# Reshaping a minibinder for a DUF222 protein

The starting design is a 79-residue minibinder that lays its first helix along a DUF222 domain-containing protein from Nocardiaceae. One end of that helix meets a cluster of target leucines, while the second helix touches a neighbouring target loop.

Target sequence: MAAPVVSLDALITAAREENRHAARKIAACYDFHLACIAQDAKHRQYSRYGRTEMALALSCSATVAEAYVSVGVALHTRLPLLKTAFEAGDIDLPRVTHSPTEP

Starting binder: GINLSNPEIRREMMELLPIILPNVMFKYVSEVRRARREARERGESPEALRRRLRILRRLFRRDVREVLRQMRRVEEAAQ

Modelled complex:
């Protein structure tokens, strides 16, 4: 069936784009976490509320925001091959990539 | 996909997946607490809350199974 080859490319592309968005979200969580650390070094306590701010921006709980940060820290500090693959859209990890409130 | 023939990729996956699994648990617990809180605030019936909790439990079980499947894939690729 010749039609599946063309349809398959579109599905693969869409899945990769979705995964790249998840990677951007994780990277943004990591970047915000680093900004909170930098501000804590300057002001001595304020970053502990950054999880609440992150949770509000992402429409999730602070616990879920912490989960995103833990993955981001691992990818950006210890797991360079997986970070590259994640940013390329080659990884679909359900709890990392899933929005809690998808319609 | 990722190249599970690469032993460095397998090593990194075995570092990442144990982080993901507790996070799946933490998200589930958080969502259950949120559902119970919202049900109280809105005066929802016990049956409506049970339906929502049933859905959360199914999603949690699905996510746990997927993480465990990925761990098995890594282990099998190492053989």
């Amino acid at each position: 069936m010749a039609a599946p080859v063309v349809s398959l490319d579109a599905l693969i592309t869409a899945a990769r784009e979705e995964n790249r968005h998840a990677a951007r979200k994780i990277a943004a969580c990591y970047d915000f976490h680093l900004a909170c650390i930098a501000q804590d070094a300057k002001h001595r306590q304020y970053s502990r509320y950054g999880r609440t701010e992150m949770a509000l921006a992402l429409s999730c709980s602070a616990t879920v925001a912490e989960a995103y940060v833990s993955v981001g820290v691992a990818l950006h500090t210890r797991l360079p091959l997986l970070k590259t693959a994640f940013e390329a859209g080659d990884i679909d990890l359900p709890r990392v990539t899933h929005s809690p409130t998808e319609p | 996909g990722i190249n599970l023939s690469n032993p460095e990729i397998r090593r990194e996956m075995m570092e990442l997946l144990p982080i993901i699994l507790p996070n799946v648990m933490f998200k589930y617990v958080s969502e259950v607490r949120r559902a119970r809180r919202e049900a109280r605030e809105r005066g929802e019936s016990p049956e409506a809350l049970r339906r929502r909790l049933r859905i959360l439990r199914r999603l949690f079980r699905r996510d746990v199974r997927e993480v465990l499947r990925q761990m098995r894939r890594v282990e099998e690729a190492a053989q």

None of these binders has been made or assayed; all structures and outcomes are computed. Each round mutates the template, meaning the best design so far.

## Round 1: E12F

Which way does E12F shift affinity?

Prediction: Downward; affinity likely drops sharply. The binder's Glu12 rests against target Leu79, Leu81 and Leu82 and hydrogen-bonds to the backbone of the last two. Phenylalanine cannot make those bonds, which may be why no reliable pose emerges.

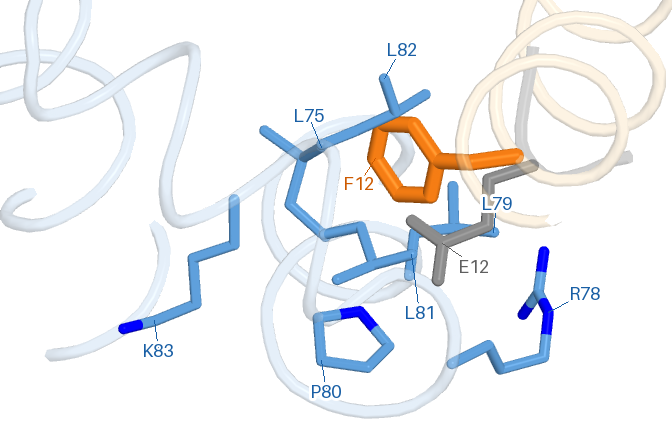
E12F overlaid on the template's pose near target Leu79, Leu81 and Leu82, with the old side chain gray, the new orange and target residues blue. These views use one predicted model apiece and draw its polar contacts as dashes; a bond that most other predictions lack is treated as absent in the text.

## Round 2: E8V and E15I

Would E8V with E15I make the binder better?

Prediction: Probably not; it looks far worse. In the template, Glu8 touches target Leu81, and Glu15 contacts target Leu79 and forms a salt bridge with Arg78. The variant has no dependable pose. Losing the bridge may contribute, but neither mutation is isolated.

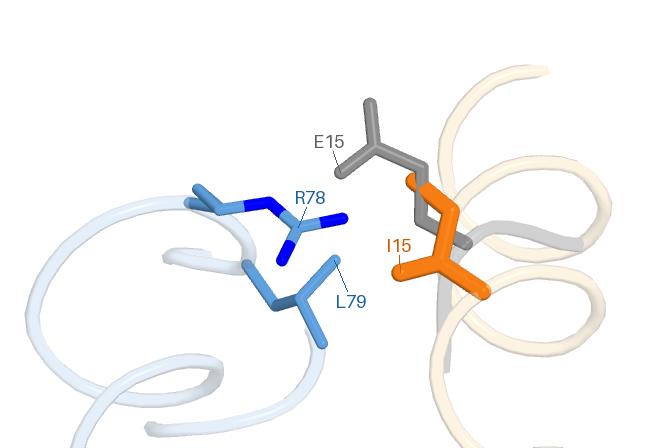
E15I beside target Arg78 and Leu79.

## Round 3: E12Q

Is E12Q a help, a hindrance, or neither?

Prediction: Neither, really, so the template stays. The binder's Gln12 keeps glutamate's leucine contacts and its bonds to the backbone of target Leu81 and Leu82. Hydrogen bonding therefore seems to matter more here than negative charge.

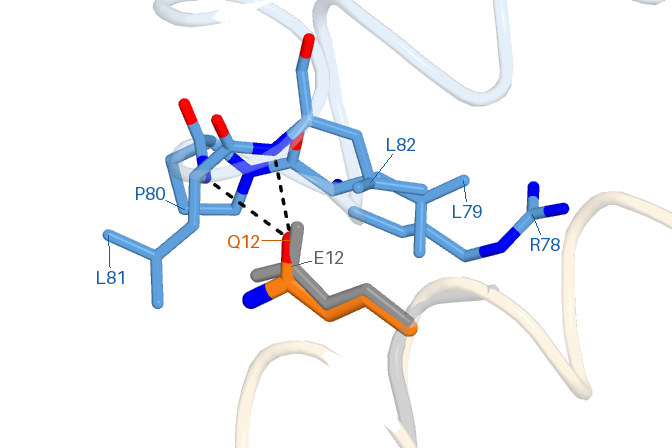
E12Q beside target Leu79, Leu81 and Leu82.

## Round 4: E8Y and I20V

Does E8Y with I20V strengthen, weaken or preserve binding?

Prediction: Preserves it, by this estimate; neither mutation is kept. Binder Tyr8 only grazes target Leu81, where glutamate sits snugly. Binder Val20 trades isoleucine's contact with target Val96 for light touches on Leu93, Pro94 and Val96. Both positions appear to tolerate looser packing.

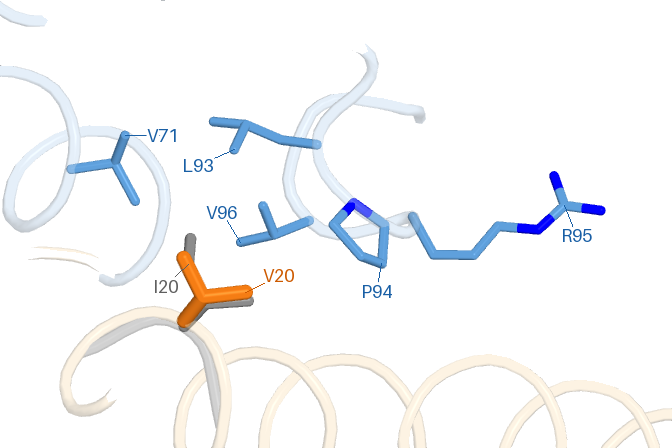
I20V near target Leu93, Pro94 and Val96.

## Round 5: L16A and L17M

Does L16A with L17M damage the interface?

Prediction: Yes, binding likely suffers. The binder's Leu16 nestles among target Leu79, Leu82 and Leu93, whereas alanine scarcely reaches the first two. Binder position 17 makes no lasting contact either way, so lost hydrophobic packing at 16 is the likelier cause.

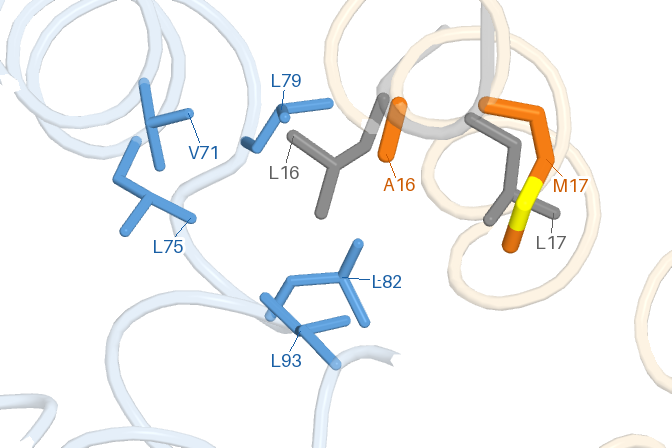
L16A and L17M with target Leu79, Leu82 and Leu93.

## Round 6: K27H

In which direction does K27H move affinity?

Prediction: Upward; affinity likely rises, and this becomes the template. The binder's Lys27 contacts target Val64, Arg95 and Pro100 and bonds to the His98 backbone, but holds its positive charge near that of Arg95. Histidine, usually neutral, keeps the Val64 and Arg95 contacts and plausibly relieves the repulsion.

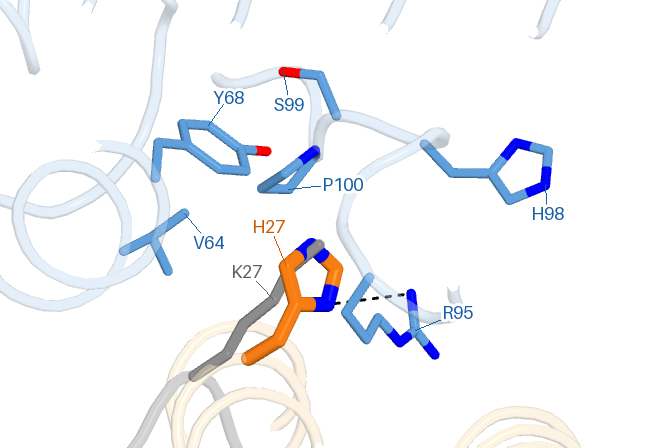
K27H among target Val64, Arg95, His98 and Pro100.

## Round 7: N23M and Q70R

Would N23M with Q70R improve the binder?

Prediction: Probably, yes, and both enter the template. Binder Met23 gives up asparagine's hydrogen bonds to target Ser70 and the Ala67 backbone, lying instead against Ala67, Tyr68, Arg95 and Val96. On the binder's second helix, Gln70 has no steady partner, but Arg70 leans on target Pro94 and grips Asp92 through a salt bridge and a backbone hydrogen bond. The new charge pair is an appealing explanation, though this round cannot divide the credit.

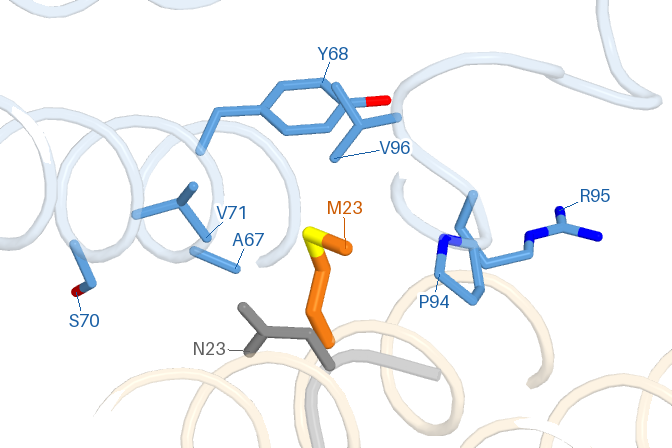
N23M among target Ala67, Tyr68, Arg95 and Val96.

## Round 8: G1T and L16N

What is the verdict on G1T with L16N: help, hindrance, or neither?

Prediction: A major hindrance, with no trustworthy pose. The template's Gly1 merely brushes target Asp90, while its Leu16 sits within the target's leucine cluster. Burying a polar asparagine there is probably costly, consistent with the alanine result in round 5.

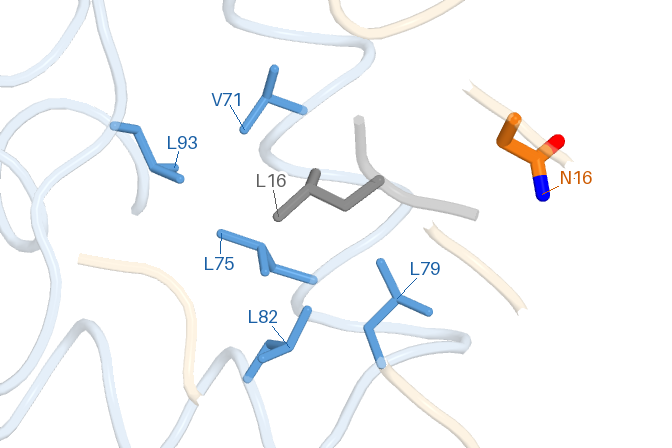
L16N overlaid on the template's pose near target Leu79, Leu82 and Leu93.

## Round 9: G1Y and I19F

Is binding strengthened, weakened or preserved by G1Y with I19F?

Prediction: Greatly weakened, by this estimate. Binder Tyr1, like glycine, only skims target Asp90. Binder Phe19 keeps isoleucine's contact with target Ser70 but exchanges Val71 for Ala74. The ring may fit poorly against this helix, though such modest changes do not explain so large a loss.

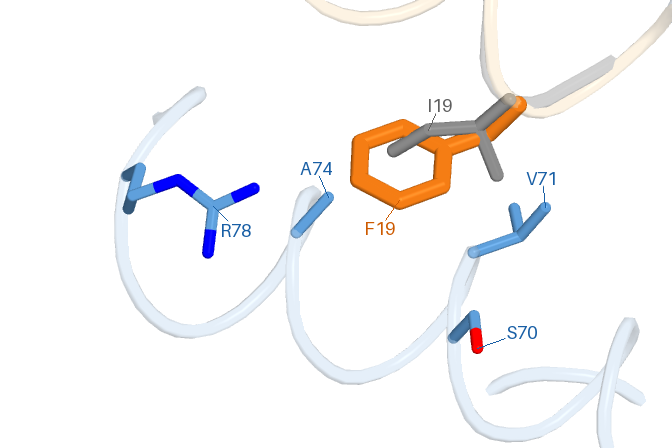
I19F beside target Ser70, Val71 and Ala74.

## Round 10: E15L and R70H

Does E15L with R70H harm the interface?

Prediction: Yes, binding likely suffers badly. Binder Leu15 still touches target Leu79 but cannot pair with Arg78. Binder His70 hardly reaches target Asp92, losing arginine's bonds there and its Pro94 contact. Two salt bridges vanish together, so their separate costs are unknown.

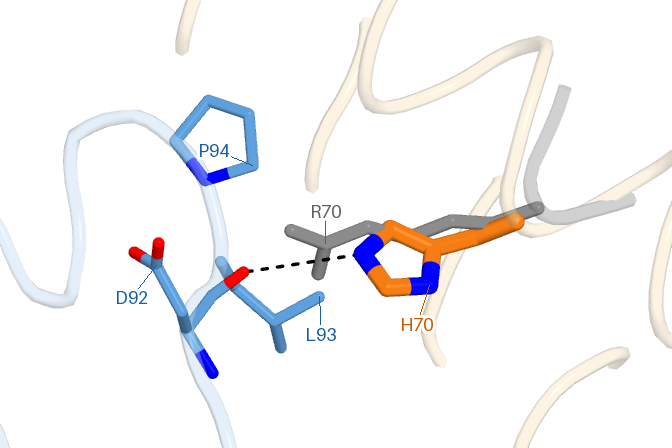
R70H near target Asp92, Leu93 and Pro94.

## Round 11: I20L and F26I

Which way does I20L with F26I shift affinity?

Prediction: Neither direction; affinity is likely unchanged, and the template stays. Binder Leu20 sits more loosely than isoleucine on target Leu93 and Pro94, and the binder's Leu16 and Ile19 also lose packing. Binder Ile26 keeps target Thr63 and adds Val64, perhaps offsetting those losses.

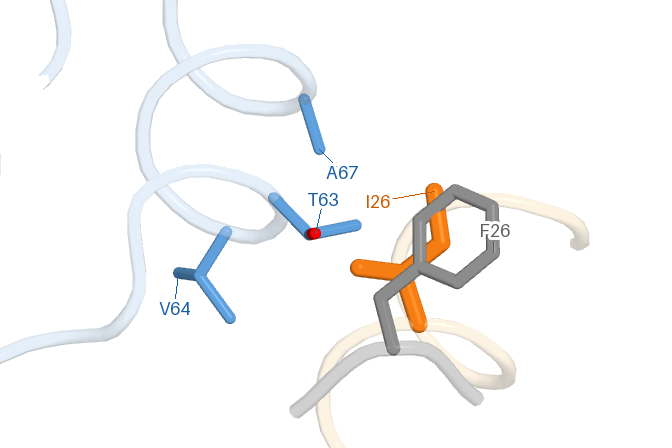
F26I beside target Thr63, Val64 and Ala67.

## Round 12: I20Y and V24Q

Would I20Y with V24Q make a better binder?

Prediction: Probably not; it looks worse. Binder Tyr20 keeps target Pro94 but swaps Leu93 for Val71, while binder Gln24 replaces valine's packing against target Arg95 with a bond to its backbone. The pose shifts, possibly to accommodate the larger side chains, and the binder's Ile19 loses target Ser70 and Val71.

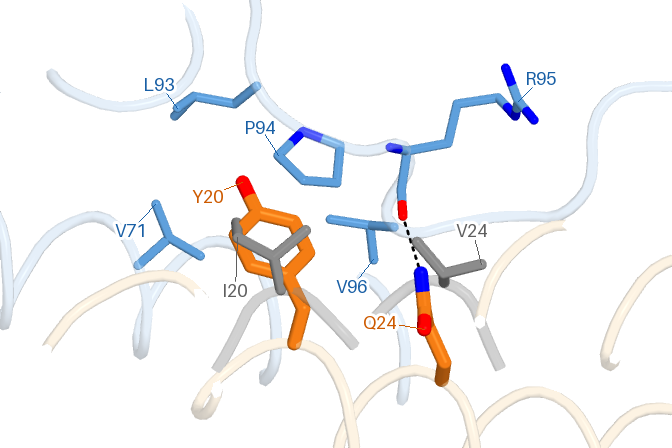
I20Y and V24Q near target Val71, Pro94 and Arg95.

## Round 13: H27I and E66F

Does H27I with E66F count as a help, a hindrance, or neither?

Prediction: A hindrance. In the current template, His27 hydrogen-bonds to target Tyr68 and Arg95; isoleucine occupies the site without those bonds. Binder Phe66 presses more closely than glutamate on target Pro94, while binder Arg70 loses both that proline and target Asp92. Either set of lost polar contacts could be responsible.

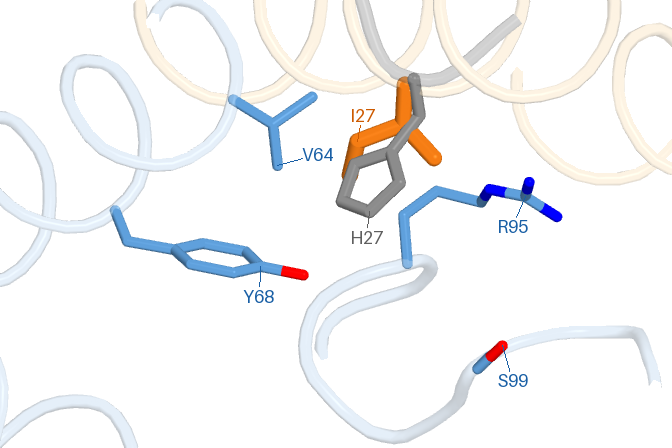
H27I among target Val64, Tyr68 and Arg95.

## Round 14: E12I and V67L

Does E12I with V67L strengthen, weaken or preserve binding?

Prediction: Weakens it severely, by this estimate, leaving no convincing pose. The template's Val67 touches target Pro94, where leucine might crowd. The stronger suspect is binder Ile12, which, like phenylalanine and unlike glutamate or glutamine, cannot hydrogen-bond to the backbone of target Leu81 and Leu82.

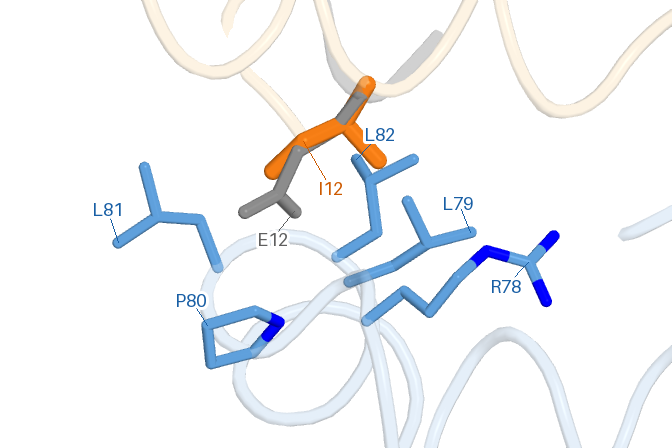
E12I overlaid on the template's pose near target Leu79, Leu81 and Leu82.

## Round 15: E8W and F26Q

Is the interface damaged by E8W with F26Q?

Prediction: Yes, binding likely suffers greatly. The binder adopts a different pose. Its Trp8 loses glutamate's faint contact with target Leu81, and its position 26 leaves target Thr63 for Ile91 and Asp92, bonding to the latter's backbone. The contacts do not reveal which mutation drives the move.

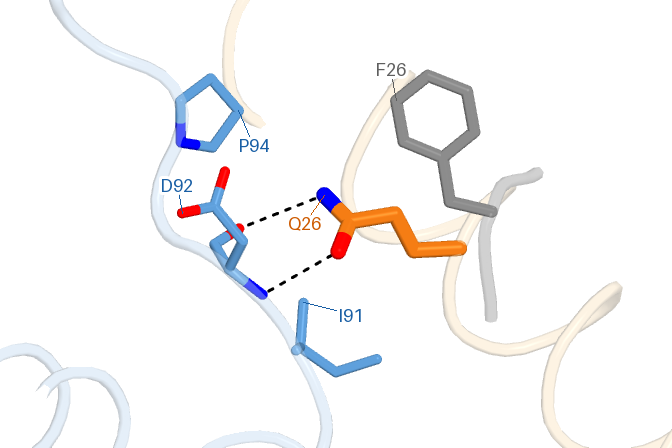
F26Q near target Ile91, Asp92 and Pro94, with the template overlaid on the variant's pose.

## Round 16: M23N and F26A

In which direction does M23N with F26A move affinity?

Prediction: Upward; affinity likely rises, and both are kept. The binder's restored Asn23 gives up methionine's contacts with target Tyr68 and Val96 but now hydrogen-bonds to the backbone of Pro94 and Arg95. Binder Ala26 touches target Val64 as well as Thr63. Removing the ring may let the helix settle closer, since binder Ile9, Leu16 and His27 all gain packing, but neither mutation can be credited alone.

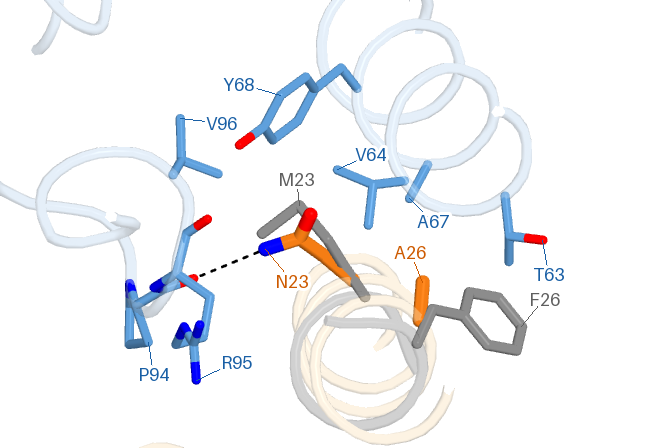
M23N and F26A with target Thr63, Val64, Pro94 and Arg95.

## What the target wants

The best design comes from round 16. It differs from the start by F26A, K27H and Q70R and is predicted to be far better, with a confidently modelled interface.

Final binder: GINLSNPEIRREMMELLPIILPNVMAHYVSEVRRARREARERGESPEALRRRLRILRRLFRRDVREVLRRMRRVEEAAQ

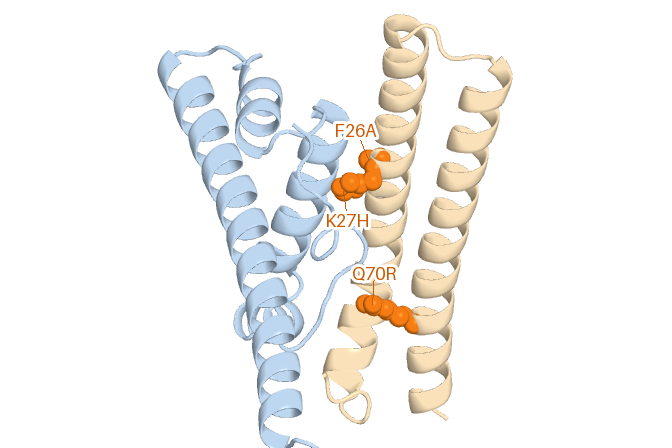
The final complex, with the target pale blue, the binder pale orange and side chains that differ from the start as orange spheres.

At the target's leucine cluster, the predictions favor a hydrogen-bonding glutamate or glutamine at binder position 12 and a hydrophobic leucine at 16. Nearby, they favor keeping binder Glu15 opposite target Arg78, with medium-sized aliphatic side chains at binder positions 19 and 20.

Along the target loop, they favor polar partners: binder Asn23 for the exposed backbone, in combination with a small Ala26; binder His27 beside target Tyr68 and Arg95; and binder Arg70 against target Asp92.

They argue against hydrophobic replacements at binder position 12 and against lysine beside target Arg95. With less certainty, because the mutations come in pairs, they also discourage small or polar residues at binder position 16, aromatic rings at 19 and 20, and giving up the salt bridges.